# Mutating a nanobody against a HicB family antitoxin

The target is a bacterial type II toxin-antitoxin system HicB family antitoxin.

Target sequence: MKVTSYFEGTYPNITRWLTHGWIEIGEDEYSESFIRALDEGGMVWEGESSYKTIDQALQDLEAGLEAIIEDFGI

Starting nanobody, numbered sequentially along the chain: EVQLVESGGGLVQPGGSLRLSCAASGVTSSFYTVGWFRQAPGKGREFVATHQVYGDSSRTNYADSVKGRFTISRDNAGNSVYLQMNSLRAEDTAVYYCLFRTWYRGSGGPVDYYWGQGTQVTVSS

Predicted structure:
């Protein structure tokens, strides 16, 4: 039996973005952001330098991807 | 508004070299990507090389198929980006497009995407 994962239900924009590009979480050599969205053309969105929890970081990314997914036609 | 003008395409023999140029105007962001994508007949547009600018820092990325043969560079005095293409092969034949793209820091919103009109590169004996 297959069920929709909790992640897909909580983070539908992130789930959709991952069919097109990827995300990075953690330290980066070039950016001070903790969480980022990228595709082959590079950075598309970046968040804050730190968050209290990983869920807060994912929530910020989820919100940030809303308009980007529409613009990209994903 | 950003405007992009490509030049430098042409016909070249396998093993030859070409240098593409992209003159960008209207760039006001300190956080952007410039670079090159290409499109062969009947195929989608594919990544070639990008230069991502983070204020005073930058990151360069290449597609695996061009690593060691192509070099992206930028003119510090102007808003021009270049693609030096060496050891050209038949599979490099494509229309090469210059890309300029910004990204958002914080709340999401549309990224600005600008493409040039393309310059044809043909590698044939």
């Amino acid at each position: 039996m297959k069920v929709t994962s909790y992640f897909e239900g909580t983070y539908p924009n992130i789930t959709r973005w991952l069919t097109h590009g990827w995300i990075e979480i953690g330290e980066d050599e070039y950016s001070e952001s903790f969480i980022r969205a990228l595709d082959e053309g590079g950075m598309v969105w970046e968040g804050e330098s730190s968050y209290k929890t990983i869920d807060q970081a994912l929530q910020d990314l989820e919100a940030g991807l809303e308009a980007i997914i529409e613009d990209f036609g994903i | 508004e950003v405007q992009l003008v490509e030049s430098g395409g042409g016909l070249v023999q396998p093993g030859g070299s070409l240098r593409l140029s992209c003159a960008a105007s209207g760039v006001t962001s300190s956080f952007y990507t410039v670079g090159w994508f290409r499109q062969a007949p009947g195929k989608g547009r594919e990544f070639v090389a990008t230069h991502q600018v983070y204020g005073d820092s930058s990151r360069t990325n290449y597609a695996d198929s061009v690593k060691g043969r192509f070099t992206i560079s930028r003119d510090n005095a102007g808003n021009s980006v270049y693609l030096q293409m060496n050891s050209l092969r038949a599979e490099d034949t494509a229309v090469y497009y210059c890309l300029f793209r910004t990204w958002y820091r914080g709340s999401g919103g549309p990224v600005d995407y600008y493409w040039g009109q393309g310059t044809q590169v043909t590698v044939s004996s």

All structures here are predicted, and every binding outcome is computed from them rather than measured.

## G108S

Variant G108S, scored against the target, shows no appreciable change in predicted affinity. Neither glycine nor serine makes steady target contact from this CDR3 position. A salt bridge appears elsewhere, between binder Arg59 and target Asp28, without evident benefit. The starting sequence remains the working design.

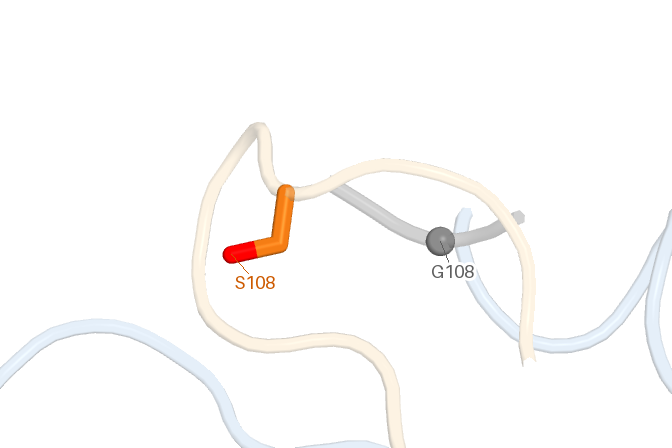
G108S with the old binder laid onto the new pose, the old side chain gray and the new orange; target residues, blue in close-ups, are too distant to appear. Only one of the repeated predictions is pictured each time, with dashes for its possible hydrogen bonds; some don't hold up in repeat predictions, and the text doesn't count them.

## V111I

For the binder in complex with the target, V111I is predicted to be roughly affinity-neutral. Val111 in CDR3 packs against target Val44 and Phe72, whereas isoleucine only grazes these and Ile68. The extra carbon apparently buys no better fit, and valine stays.

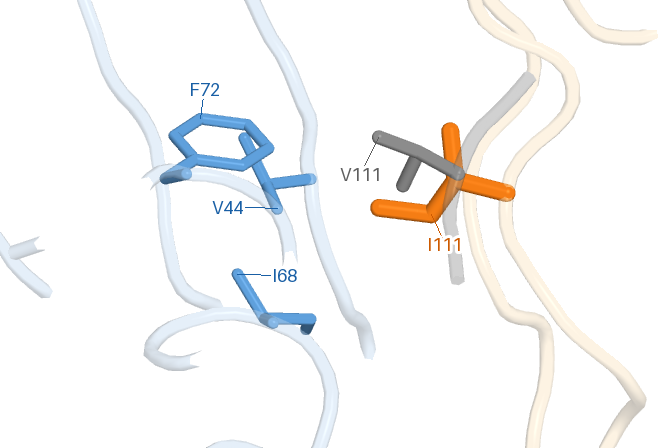
V111I beside target Val44, Ile68 and Phe72.

## Y113I

With Y113I on the binder, predicted affinity about matches the working design. Tyr113 in CDR3 only brushes target Phe72, while isoleucine packs against it. The closer hydrophobic contact brings no clear advantage, so tyrosine is kept.

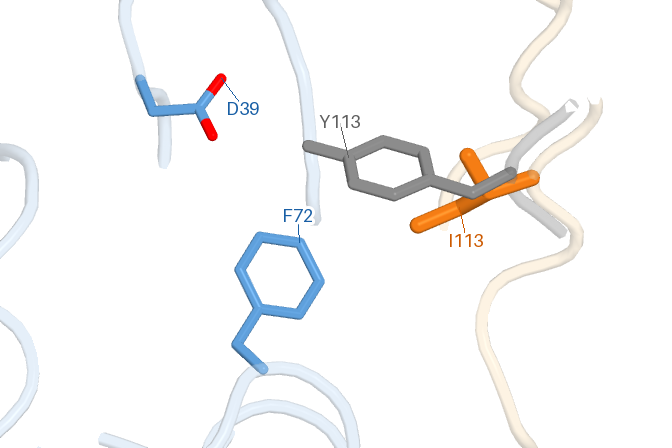
Y113I with target Asp39 and Phe72.

## G106R

Variant G106R gives a large gain in predicted affinity. Gly106 in CDR3 hydrogen-bonds through its backbone to target Trp45 and Glu46. Arginine gives up those bonds but packs against target Glu48 and forms salt bridges with Glu48 and Asp60. Its long, positive side chain probably pays off by reaching acidic groups that glycine cannot. G106R enters the working design.

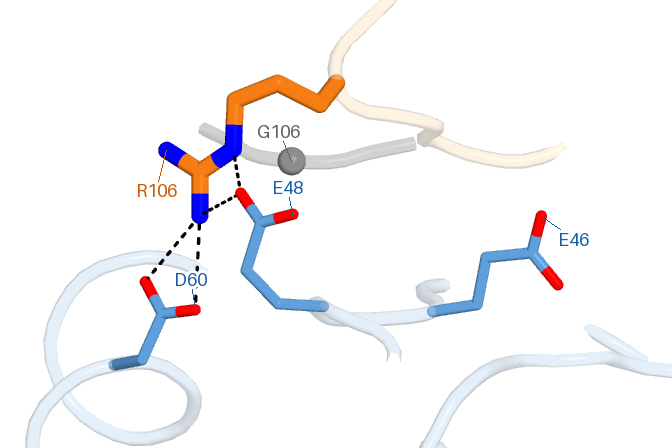
G106R with target Glu46, Glu48 and Asp60.

## V111Y

V111Y is predicted to reduce affinity. In the working design, binder Val111 nestles against target Val44, Ile68 and Phe72. Tyrosine loses Ile68, and binder Tyr113 loses the packing it now has on Phe72. With isoleucine tolerated earlier, the patch seems to suit a compact aliphatic group better than a bulky ring. Valine stays.

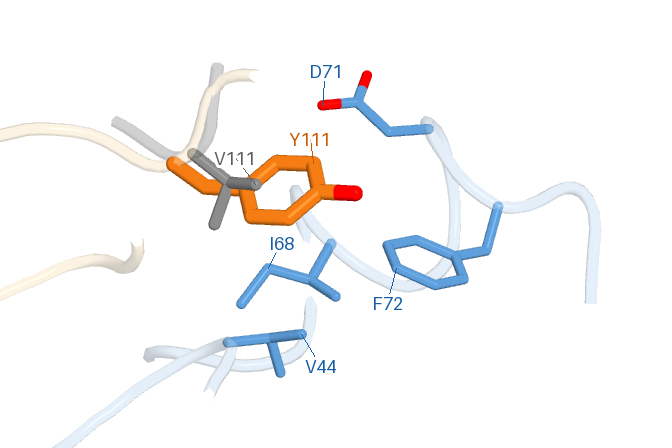
V111Y with target Val44, Ile68, Asp71 and Phe72.

## Y104F

With Y104F, predicted affinity falls far below the working design. Tyr104 in CDR3 pairs backbone to backbone with target Val44 and Glu46 and packs on Trp45, all in a strand. Phenylalanine merely grazes Val44, and binder Trp103 and Val111 also lose packing, despite new contacts from CDR2. The contacts do not explain why removing a hydroxyl disturbs so much. Tyrosine is retained.

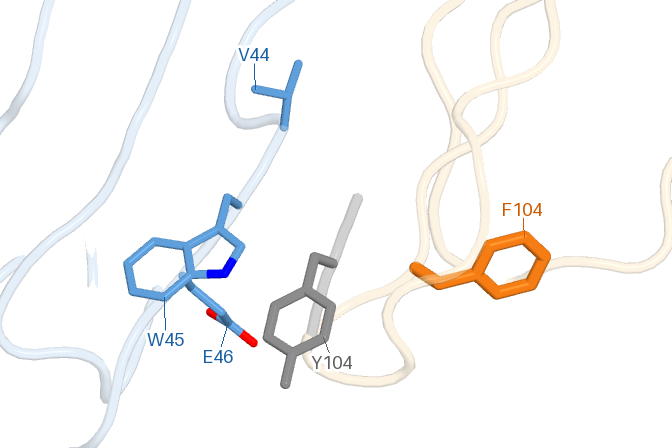
Y104F beside target Val44, Trp45 and Glu46.

## R101H

Variant R101H shows a large loss in predicted affinity. Arg101 in CDR3 forms a salt bridge with target Asp39, hydrogen-bonds to the backbone of Gly41 and Gly42, and rests against Gly41. The histidine variant cannot be placed reliably on the target. Shorter and mostly uncharged, histidine probably cannot hold this loop as arginine does, and the mutation is dropped.

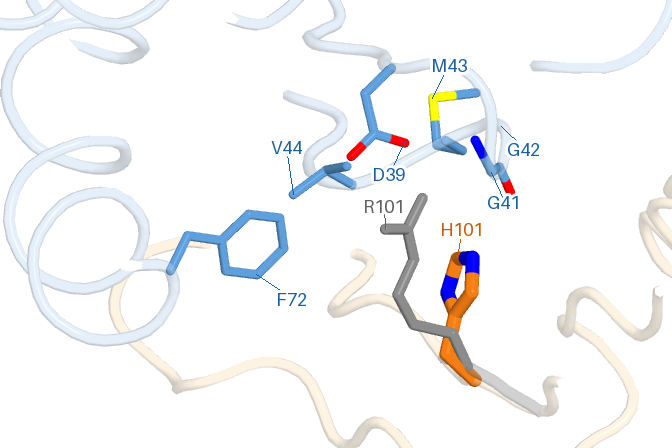
R101H laid onto the earlier design's pose, with target Asp39, Gly41 to Val44, and Phe72.

## W103E

W103E is a strongly affinity-reducing change in the prediction. Trp103 in CDR3 lies across target Met43, Val44 and Glu46, and no dependable binding arrangement emerges with glutamate. Likely causes are the loss of a broad packing surface and the arrival of negative charge near Glu46. Tryptophan stays.

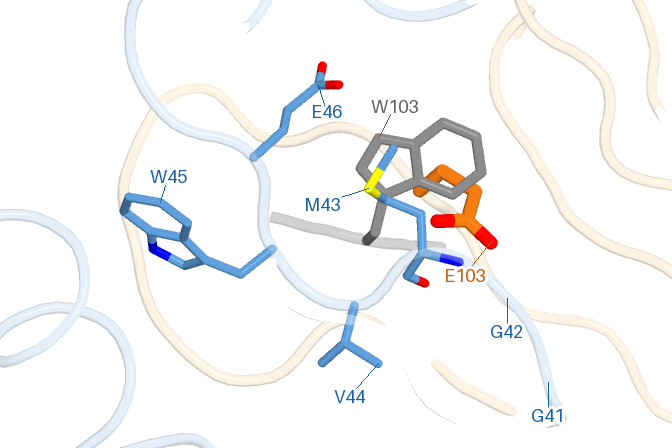
W103E laid onto the earlier design's pose, with target Gly41 through Glu46.

## Y104K

With Y104K, predicted affinity decreases relative to the working design. Lysine loses tyrosine's backbone pairing and its packing on target Trp45, keeping only slight contact with Glu46. The binder shifts, and its Gly109 and Pro110 take up contacts with Glu46 and Trp45, respectively. Both replacements lose the pairing at 104, suggesting that tyrosine helps seat CDR3 along the strand. It is kept.

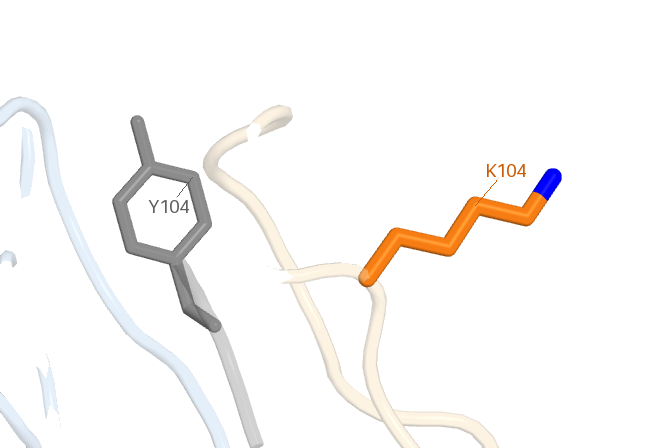
Y104K with the old binder laid onto the new pose and no target residue near enough to draw.

## Y54E

Variant Y54E shows a loss in predicted affinity. Tyr54 in CDR2 packs against target Tyr30 and Met43. Glutamate keeps the Tyr30 contact and hydrogen-bonds to target Ser31, but loses Met43 and sits close to the negative Glu46. Repulsion and reduced packing plausibly outweigh the new bond, and the mutation is set aside.

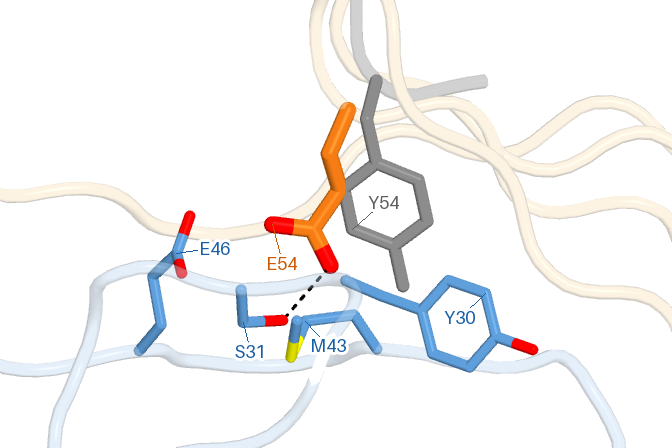
Y54E with target Tyr30, Ser31, Met43 and Glu46.

## R106L

R106L is predicted to reduce affinity sharply. Leucine regains a backbone hydrogen bond with target Glu46 but forfeits arginine's salt bridges to Glu48 and Asp60. Binder Ser57 and Trp103 also lose packing, on target Tyr30 and Glu46 respectively. This suggests that position 106 needs charge and reach, beyond mere bulk. Arginine stays.

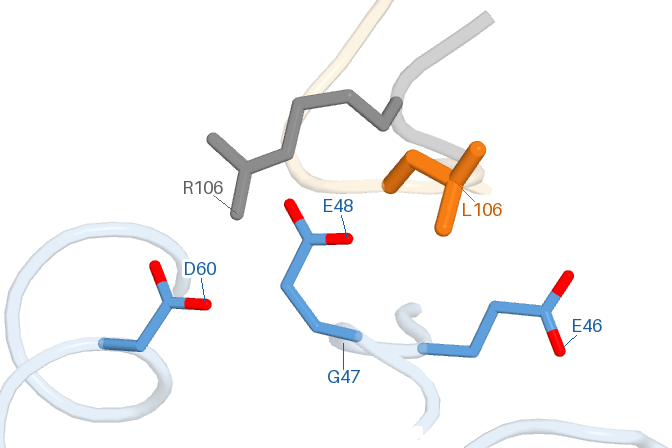
R106L with target Glu46, Gly47, Glu48 and Asp60.

## W103Y

With W103Y, predicted affinity drops far below the working design. Tyrosine still packs on target Met43 and Val44 but no longer on Glu46. The binder shifts, and its Tyr104 loses both backbone pairing and contact with target Trp45. Since glutamate also fared badly, tryptophan's larger ring system seems needed to keep this segment seated, and it is retained.

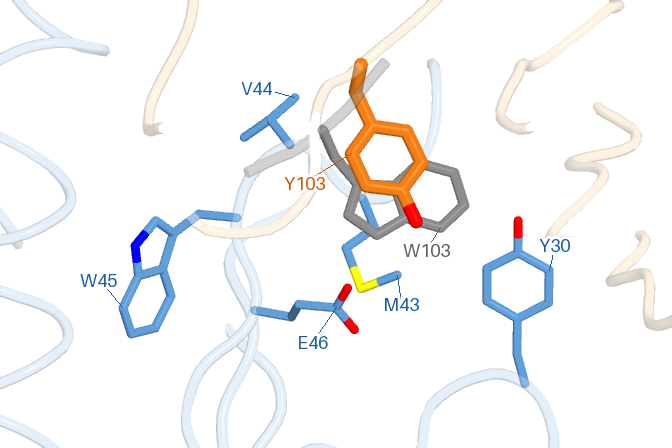
W103Y with target Tyr30 and Met43 through Glu46.

## Q52E

Variant Q52E gives a gain in predicted affinity. Gln52 in CDR2 packs on target Gly42 and hydrogen-bonds to the backbone of Met43. Glutamate keeps that bond and trades Gly42 for target Tyr30, packing against it and hydrogen-bonding through both side chain and backbone. Binder Thr50 gains contact with target Gly41, and binder Tyr54 with Ser31 and Glu32.

Even on this acidic target, a carboxylate can apparently help where it finds a hydrogen-bond donor. Q52E joins G106R in the working design.

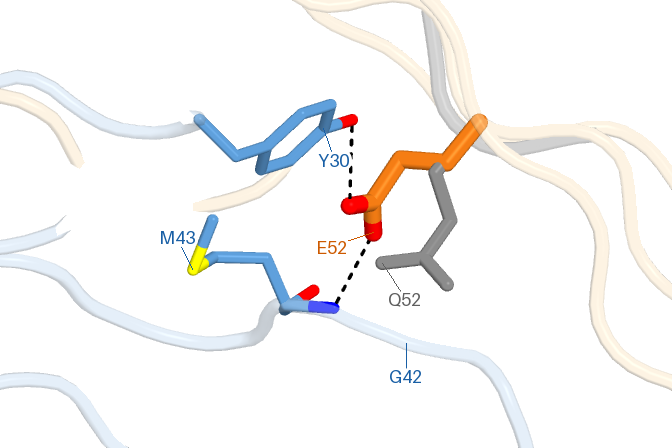
Q52E with target Tyr30, Gly42 and Met43.

## R106G

The reversion R106G is predicted to be strongly affinity-reducing. In the current working design, Arg106 packs against target Glu48 and forms a salt bridge with it, while glycine only brushes Glu32 and Glu46. Binder Glu52 also loses its hold on target Tyr30, and new contacts elsewhere in CDR3 do not compensate. Arginine appears to support the wider interface and is kept.

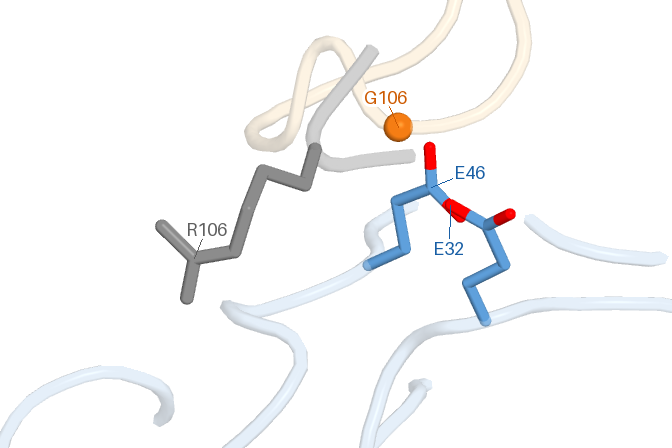
R106G with the old binder laid onto the new pose, beside target Glu32 and Glu46.

## G108S

With G108S on the current working design, predicted affinity decreases greatly. Position 108 still has no steady target contact, yet the binder shifts. Its Glu52 loses hydrogen bonds to target Tyr30, and framework Phe37 leaves target Gly41. The same mutation was neutral before G106R and Q52E, so the loop may now depend on glycine's flexibility, though the contacts cannot establish this. Glycine stays.

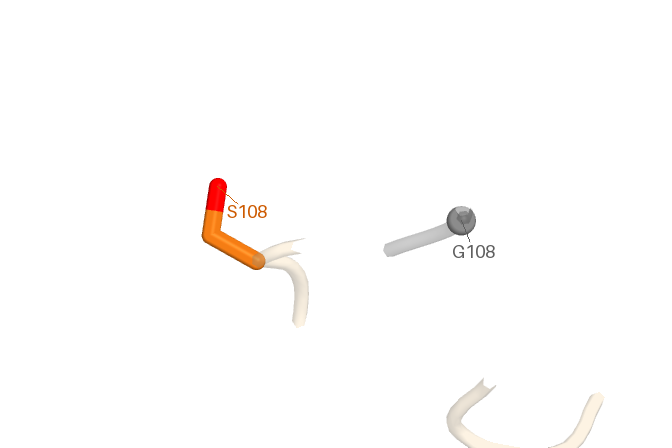
G108S with the old binder laid onto the new pose and no target residue within drawing range.

## D112P

Variant D112P shows a large loss in predicted affinity. Asp112 in CDR3 has no steady target contact, but with proline no reliable complex is predicted. Proline restricts the backbone and removes an amide hydrogen, so it may distort the loop between binder Val111 and Tyr113, both of which touch target Phe72. Aspartate is retained.

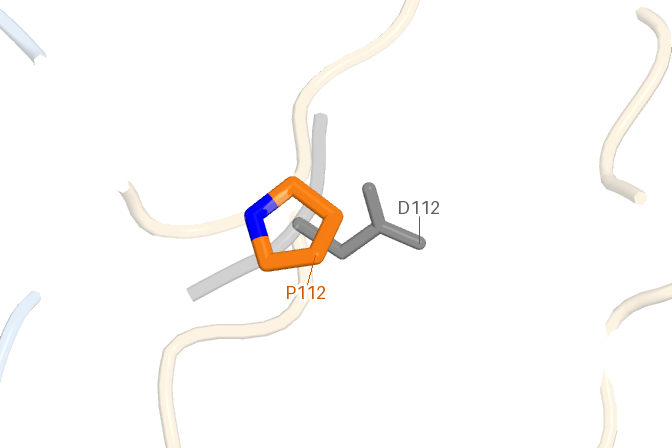
D112P laid onto the earlier design's pose, with no target residue close enough to show.

## What this target wants from a binder

The best design carries Q52E and G106R. It has a confidently modelled interface and far higher predicted affinity than the starting nanobody.

Final sequence: EVQLVESGGGLVQPGGSLRLSCAASGVTSSFYTVGWFRQAPGKGREFVATHEVYGDSSRTNYADSVKGRFTISRDNAGNSVYLQMNSLRAEDTAVYYCLFRTWYRRSGGPVDYYWGQGTQVTVSS

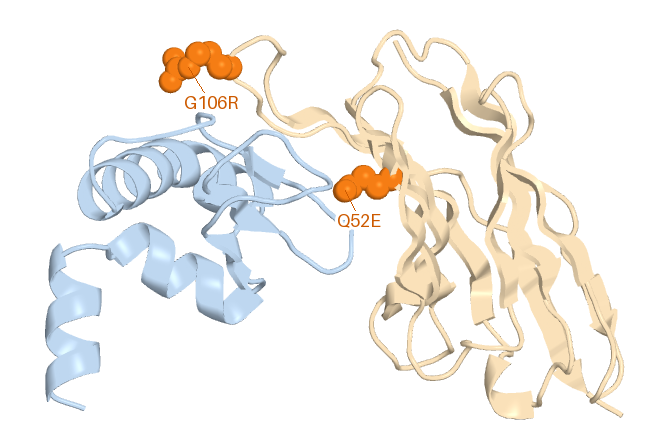
The final complex, with the target pale blue, the binder pale orange and the mutated side chains as orange spheres.

The predictions favor a CDR3 that meets the target's acidic residues with arginine: binder Arg101 at Asp39 and the adjoining glycines, and Arg106 at Glu48. Binder Arg105 also forms salt bridges, with Glu32 and Glu46, though it was never varied. Along the target's Val44 to Glu46 strand, they favor tryptophan at binder position 103 for broad packing and tyrosine at 104, whose backbone pairs with the strand.

In CDR2, the preferred combination is Glu52, hydrogen-bonded to target Tyr30, and aromatic Tyr54, packed on Tyr30 and Met43. The hydrophobic patch around target Phe72 suits valine or isoleucine at binder position 111, while 113 accepted tyrosine or isoleucine in the starting design.

The predictions disfavor negative charge near target Glu46, loss of the arginine at 101 or 106, a bulky ring at 111, and even conservative aromatic swaps at 103 and 104. They also favor keeping glycine at 108 and avoiding proline at 112, where residues with no steady target contact may still shape the binding loop.